User: A phenylalanine sits among the helices of this site, with small and aliphatic side chains nearby. The target is a LysR family transcriptional regulator from Gammaproteobacteria, possibly just one domain of it.

Target sequence: MRDDLNAIPVFVTVVESGNFASAAAILHVTRSAVGKTIARLEARLGVALFQRTTRRQLLTEEGEQFYLQCREALERIREAEETLPARQR

Starting minibinder: MFKEIYESFLKLLSKADKKAAKFVVEAYGSVFDIFFNFVSKKGSKESKKEFEKYLNLFEKEAEKVKKSS

Predicted structure:
Amino acid sequence: MRDDLNAIPVFVTVVESGNFASAAAILHVTRSAVGKTIARLEARLGVALFQRTTRRQLLTEEGEQFYLQCREALERIREAEETLPARQR
Amino acid sequence: MFKEIYESFLKLLSKADKKAAKFVVEAYGSVFDIFFNFVSKKGSKESKKEFEKYLNLFEKEAEKVKKSS
């Protein structure tokens, strides 16, 4: 499997694990790599997903919306993977 | 980001039989629809251009699957 970081799984993992360090451990990458991936995602989208004014890693309103969309998207992909004949039969 | 989604789509599609291919197309169609809503409202110009590129590529492949069924 490729080791490239897809920003969507990284973002979802940060939200669900509660912080960048926990996500980095889960993904087997550094905290710096997680931070760079999130910053790049925010820059590409043109929106801030996490609040900058707090010490906690709290989602913005846009971050909450994107998280729900990312979670749904990943679930749809996971369901598609489960239909593959070589792995399921 | 959208390049990687499209590449993931092609990978799964290459492994699918005819029944699974229809489901893969349906699933990834939903993924693009989900992100279209966000990108159209919130996305940068660069994000919108990348999205449109890969959405068009996805639609071409999806049509091939639909015609083969």
């Amino acid at each position: 499997m490729r080791d490239d970081l897809n920003a969507i799984p990284v973002f979802v993992t940060v939200v669900e694990s509660g912080n960048f360090a926990s996500a980095a451990a889960i993904l087997h990458v550094t905290r710096s790599a997680v931070g760079k991936t999130i910053a790049r995602l925010e820059a590409r989208l043109g929106v801030a997903l996490f609040q900058r004014t707090t010490r906690r890693q709290l989602l913005t309103e846009e971050g909450e919306q994107f998280y729900l969309q990312c979670r749904e998207a990943l679930e749809r992909i996971r369901e598609a993977e489960e239909t593959l004949p070589a792995r399921q039969r | 980001m959208f390049k990687e989604i499209y590449e993931s789509f092609l990978k799964l599609l290459s492994k699918a039989d005819k029944k699974a291919a229809k489901f893969v197309v349906e699933a990834y169609g939903s993924v693009f629809d989900i992100f279209f809503n966000f990108v159209s409202k919130k996305g940068s110009k660069e994000s919108k251009k990348e999205f449109e590129k890969y959405l068009n590529l996805f639609e071409k492949e999806a049509e091939k699957v639909k015609k083969s069924s």

How do the two meet?

Expert: Every structure and binding effect here is computed, and none is measured. The binder has three helices, and the second supplies most of the interface. Its F35 and F38 flank that phenylalanine, target F66, while its F23 lies farther along, by target A80 and T83. Binder K42 and E50 form salt bridges with target E62 and R44, respectively. Each trial is compared with the incumbent, the best design so far.

User: Do F35R and F38W together leave the binder's affinity intact?

Expert: No, predicted affinity drops sharply, and the starting design stays. Binder F35 fills a nonpolar patch of target I8, F66, C70 and A73, while F38 meets target L45, V47, F66 and Q69. The variant has no reliable placement. Burying arginine's charge in that patch is a plausible cause, though the mutations are not tested separately.

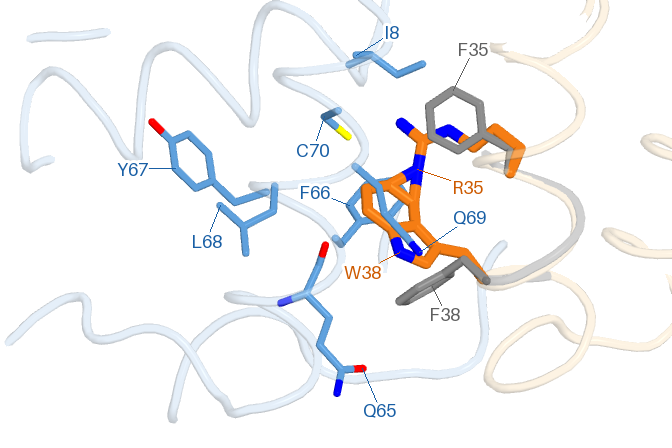
F35R and F38W overlaid on the earlier pose near target I8, F66 and C70, with old side chains gray, new ones orange and target residues blue. The close-ups each come from a single predicted structure, whose polar contacts are dashed; some don't hold up in repeat predictions, and the text doesn't count them.

User: True or false: K15Q, S30Q, I34Y and F35I change binding very little.

Expert: False; modelled binding deteriorates, so none is kept. The binder adopts a different pose. Its position 35 leaves the F66 patch for target A80, and position 34 moves from target Q69, E72 and A73 to I77 and E81. Binder Q30 hydrogen-bonds near target N6 and A7, while Q15 loses target L84. These new contacts apparently fail to replace the original fit.

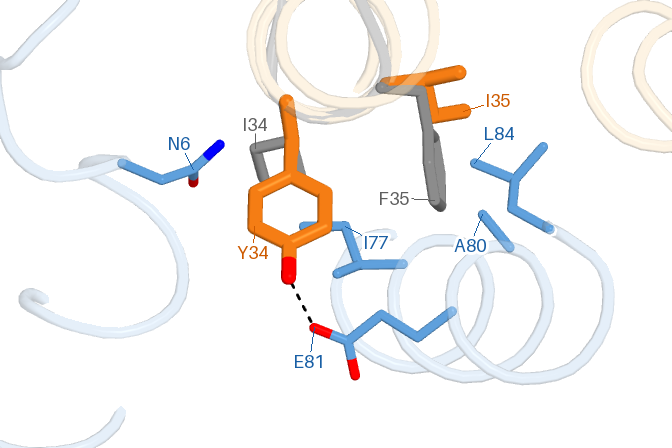
I34Y and F35I near target I77, A80 and E81, with the old binder overlaid on the new pose.

User: Does the variant with F23K and F35Q retain less affinity than the incumbent?

Expert: Yes, it is predicted to retain far less, and it is discarded. Binder F23 covers target E79, A80 and T83, and F35 occupies the nonpolar patch. With both rings replaced by polar chains, no dependable pose emerges. Lost hydrophobic burial is a reasonable inference.

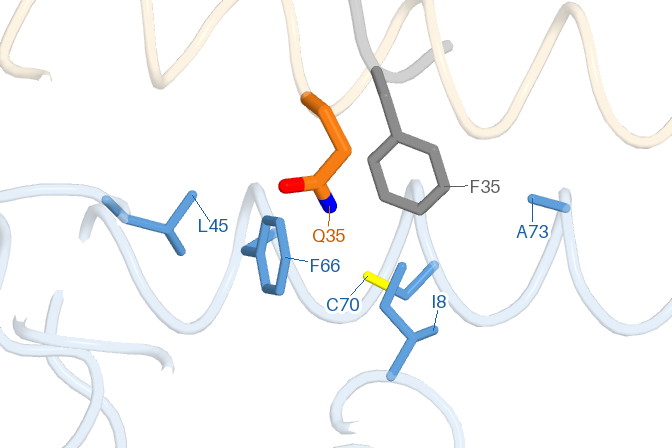
F35Q beside target I8, F66, C70 and A73.

User: Does affinity survive K15Y, F23W, S47Y and E50Y?

Expert: No, computed affinity falls, and the incumbent stands. These large aromatics replace binder K15 against target L84, F23 against A80, S47 at the edge of R44, and E50, whose salt bridge to R44 tyrosine cannot reproduce. The variant's position is uncertain, so crowding and lost charge pairing remain only possibilities.

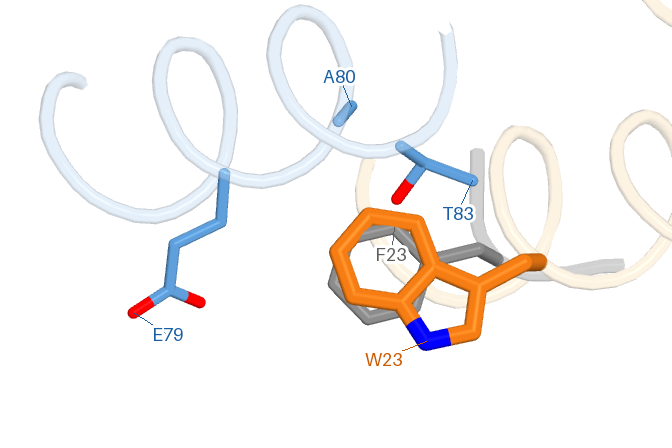
F23W beside target E79, A80 and T83.

User: True or false: K15I with S47E makes little difference.

Expert: False; predicted binding deteriorates greatly, and both are dropped. Binder K15 rests against target L84, and S47 grazes target R44 and L45. Isoleucine near leucine and glutamate near arginine sound compatible, yet the variant finds no trustworthy pose. The contacts do not explain why.

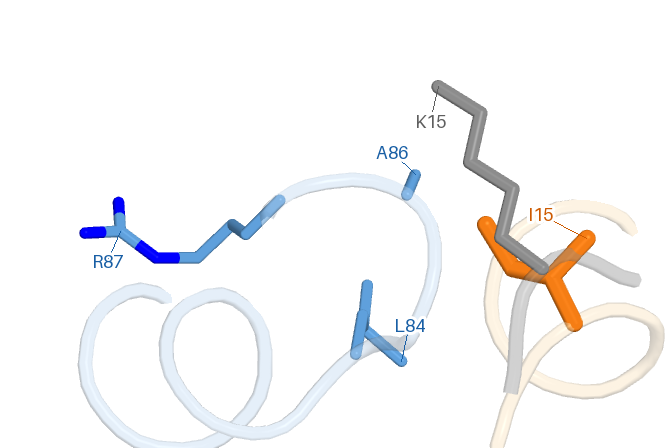
K15I beside target L84, A86 and R87.

User: Does the variant with I5V, F23N, F38W and K42Y hold less affinity?

Expert: No, it is expected to hold more, and it becomes the incumbent. Binder W38 keeps the phenylalanine's neighbors, adds target Q65 and hydrogen-bonds to the backbone of target E62, something a phenyl ring cannot do. Binder Y42 trades the E62 salt bridge for packing against target E62 and Q65 and a hydrogen bond to E61. Binder V5 only brushes target I8, and N23 keeps just T83.

The broader aromatic contact may help, but the gain belongs to the whole set. Tryptophan evidently can fit at 38, which strengthens the suspicion against F35R in the first trial.

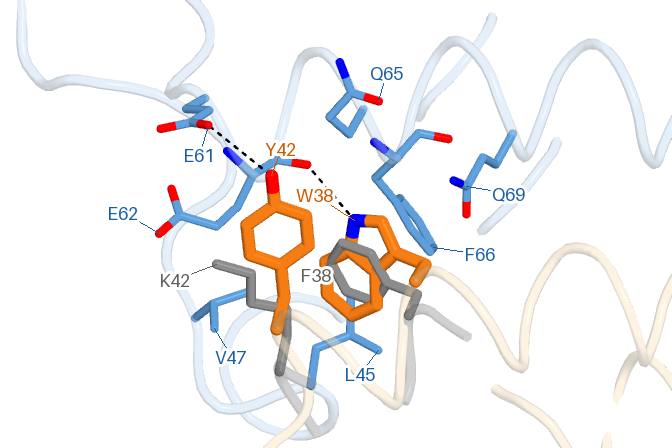
F38W and K42Y among target V47, E61, E62, Q65 and F66.

User: Do A20S and F35L leave affinity intact?

Expert: Better than that, predicted affinity rises greatly, and both are carried forward. Binder S20 reaches target T83 as well as L84. Binder L35 keeps only target F66 from the old patch, while binder M1 leaves target I8 and F66 for A7 and R44, and binder F2 also meets R44. A smaller, still nonpolar residue at 35 may let the binder settle differently, though either mutation could be responsible.

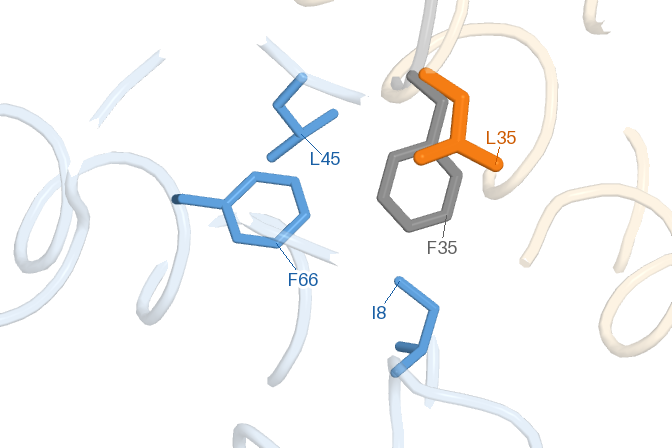
F35L near target I8, L45 and F66, with the old binder overlaid on the new pose.

User: True or false: S30E changes binding very little.

Expert: True, according to the prediction, so the incumbent keeps serine. Both side chains lie against target R76. Glutamate might be expected to favor that arginine, but it also approaches the negative charge of target E72, and the effects may cancel.

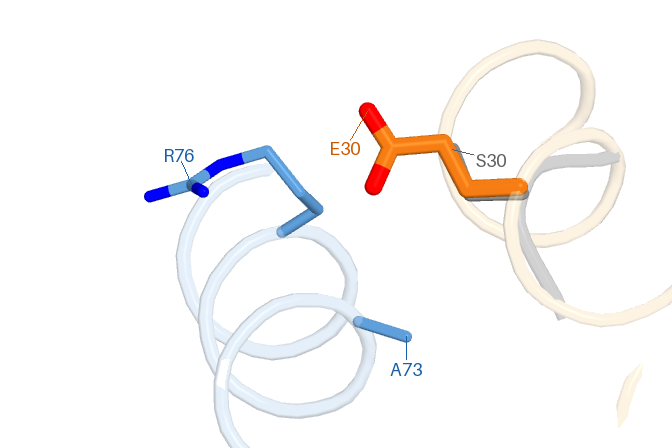
S30E beside target A73 and R76.

User: Does the N23Y variant retain less affinity?

Expert: No, it retains about the same in the model, and asparagine stays. In the incumbent, binder N23 touches target A80 and hydrogen-bonds to T83. Tyrosine contacts both but lacks that bond, so its extra surface may simply make up for the loss.

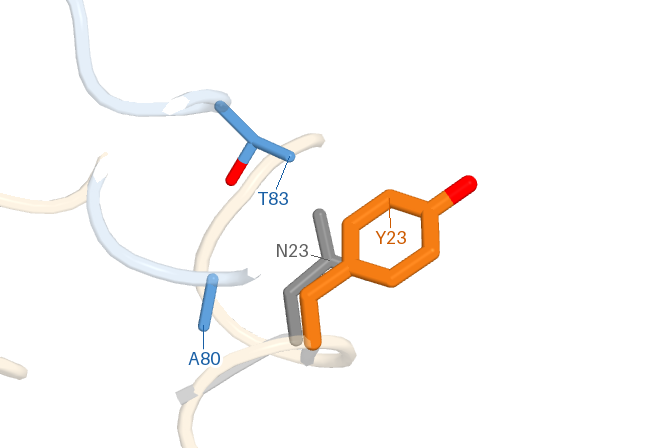
N23Y beside target A80 and T83.

User: Is affinity intact after S8D?

Expert: Predicted affinity actually increases, and D8 joins the incumbent. At this position in the binder's first helix, serine and aspartate both touch and hydrogen-bond to N6, in a target loop. A carboxylate may accept a stronger bond from the asparagine's amide, but the contacts alone do not explain the gain.

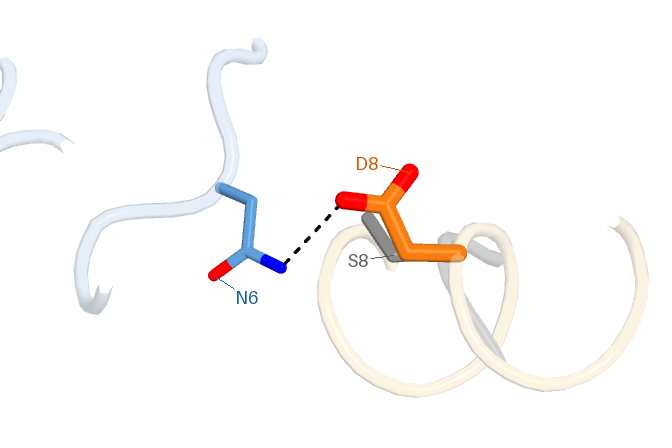
S8D beside target N6.

User: True or false: D17N, N23M, V31L and V39Y together have little effect.

Expert: False; computed binding deteriorates sharply, and the set is rejected. Binder L31 sits more closely against target I8 and A73, and Y39 against R44 and L45, where the valines make only glancing contact. However, binder N17 loosens from target P85, M23 lacks the hydrogen bond to T83, and M1 and F2 lose R44. The added bulk may disturb the fit elsewhere.

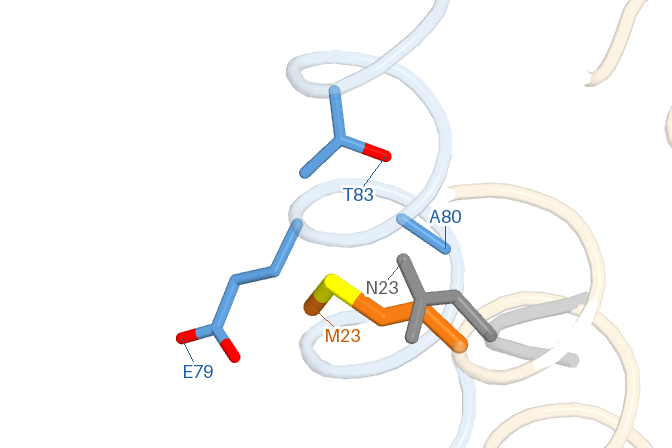
N23M beside target E79, A80 and T83.

User: Is less affinity retained with K15L, I34V, W38F and Y42N?

Expert: Yes, less is predicted, so the incumbent remains. Binder L15 still meets target L84, V34 still meets F66 and Q69, and N42 still meets G46 and V47. But binder F38 loses target V47 and the hydrogen bond that W38 makes to Q69 in the incumbent. The backbone bond between binder G43 and target L45 also disappears. Smaller side chains may support this end of the interface less well.

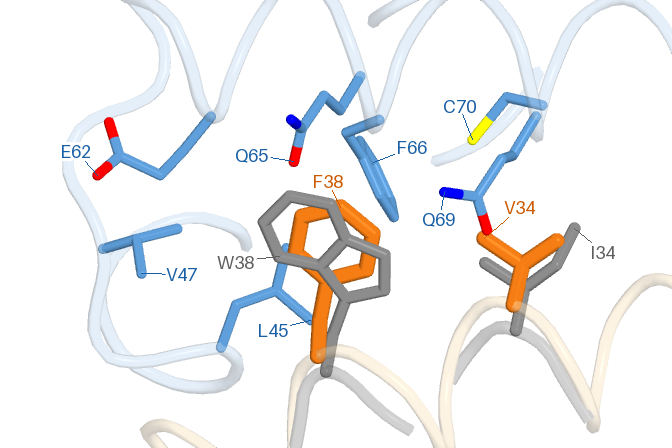
W38F and I34V near target V47, E62, Q65, F66 and Q69.

User: Do L12S, A27T, V31E and G43D preserve affinity?

Expert: No, modelled affinity drops steeply, and nothing is carried forward. Binder L12 lies against target E81, A27 against R76 and I77, and V31 close to I8, A73 and I77, while G43 makes the backbone bond to L45. No convincing pose remains. A charge facing nonpolar residues at 31, or the loss of a flexible loop glycine at 43, could each contribute.

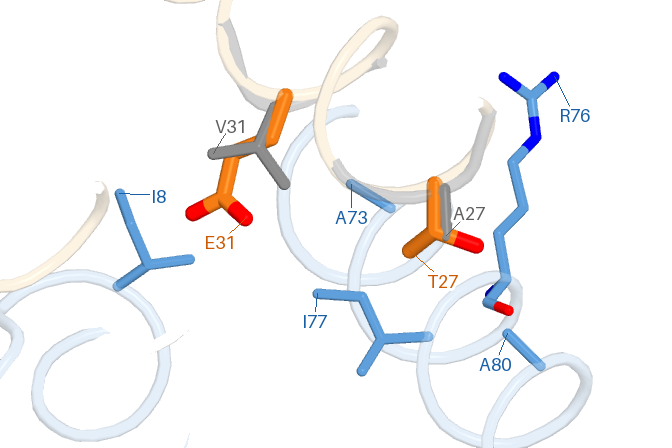
V31E and A27T overlaid on the earlier pose near target I8, A73, R76 and I77.

User: True or false: A27L alone changes binding very little.

Expert: False; predicted binding is much weaker, and alanine stays. Leucine touches the same target residues, R76 and I77, but binder K15, D17 and S20 lose their respective contacts with target L84, P85 and T83. The larger side chain probably acts as a wedge, lifting that end of the binder away.

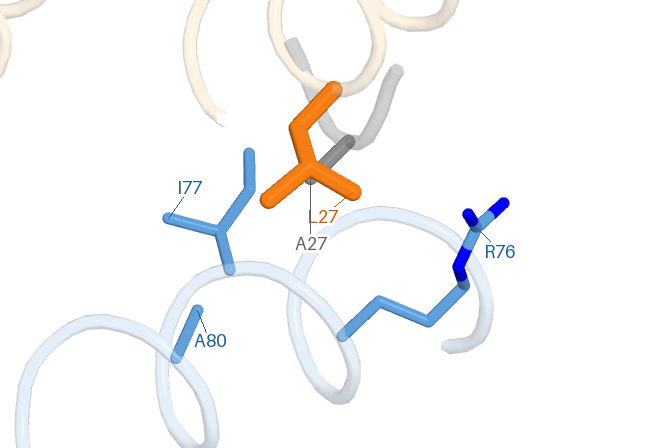
A27L beside target R76, I77 and A80.

User: Does the variant with M1A and Y42F retain less affinity?

Expert: No, it is expected to retain about the same, and the incumbent is unchanged. Binder M1 contacts target L41 and R44, whereas alanine only skims R44. Binder F42 meets target G46 and V47 just as tyrosine does. Neither the methionine side chain nor the tyrosine hydroxyl appears essential.

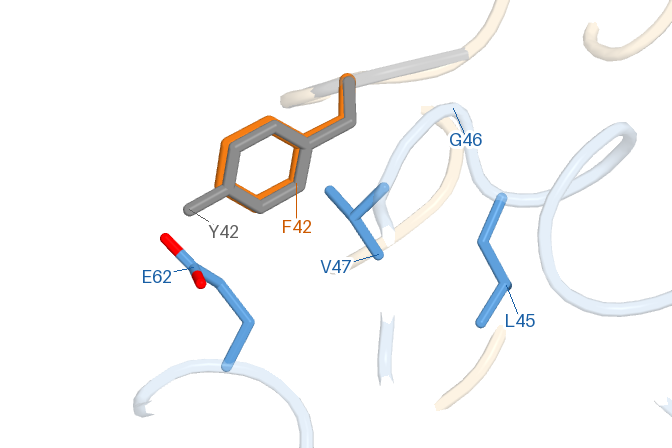
Y42F beside target G46, V47 and E62.

User: Does affinity stay intact with D8S, D17F, S20Q and N23Q?

Expert: No, predicted affinity drops heavily, and all are discarded. The pose shifts, and binder S8 and F17 have no lasting hold on the target, where the aspartates meet N6 and P85. Binder Q20 hydrogen-bonds to the backbone of target T83, but Q23 hardly reaches that residue. Reversing the earlier gain at 8 probably contributes, though its share is unknown.

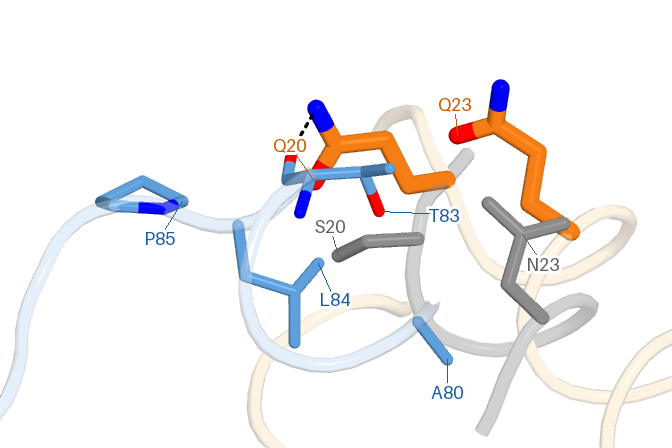
S20Q and N23Q near target A80, T83, L84 and P85.

User: Which design is best overall?

Expert: The one carrying I5V, S8D, A20S, F23N, F35L, F38W and K42Y. Its modelled interface is confident, and it is predicted to bind far better than the start.

Final sequence: MFKEVYEDFLKLLSKADKKSAKNVVEAYGSVFDILFNWVSKYGSKESKKEFEKYLNLFEKEAEKVKKSS

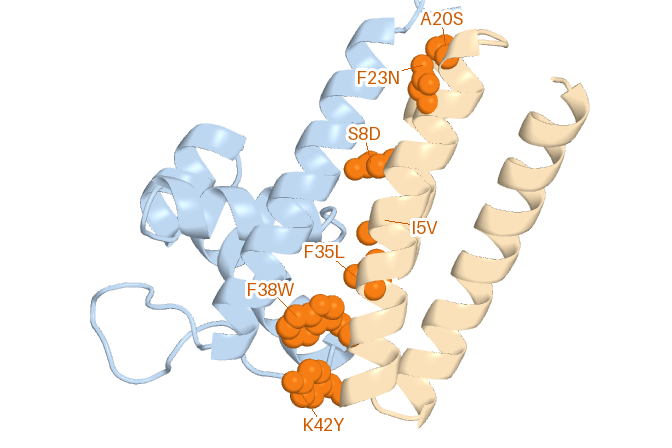
The final complex, with the target pale blue, the binder pale orange and side chains that differ from the start as orange spheres.

User: What does this target want from a binder?

Expert: The predictions favor nonpolar side chains around target F66: isoleucine at binder 34, leucine at 35, and tryptophan at 38, which also offers a hydrogen bond. An aromatic ring at 42 suits target G46 and V47, with or without a hydroxyl. Most support for these choices comes from grouped mutations.

The clearest single-position preferences are aspartate over serine at binder 8, facing target N6, and alanine over leucine at 27, against target R76 and I77. At the edges, the favored design puts serine at 20 by target T83 and L84, keeps glycine at 43 for a backbone bond to L45, and pairs glutamate at 50 with R44. Position 23 accepts asparagine or tyrosine, and 30 accepts serine or glutamate.

The predictions argue against bulk at 27 and, less directly, against charged or polar side chains at 31 and 35. They also discourage adding local contact at the expense of the fit along the rest of the helix.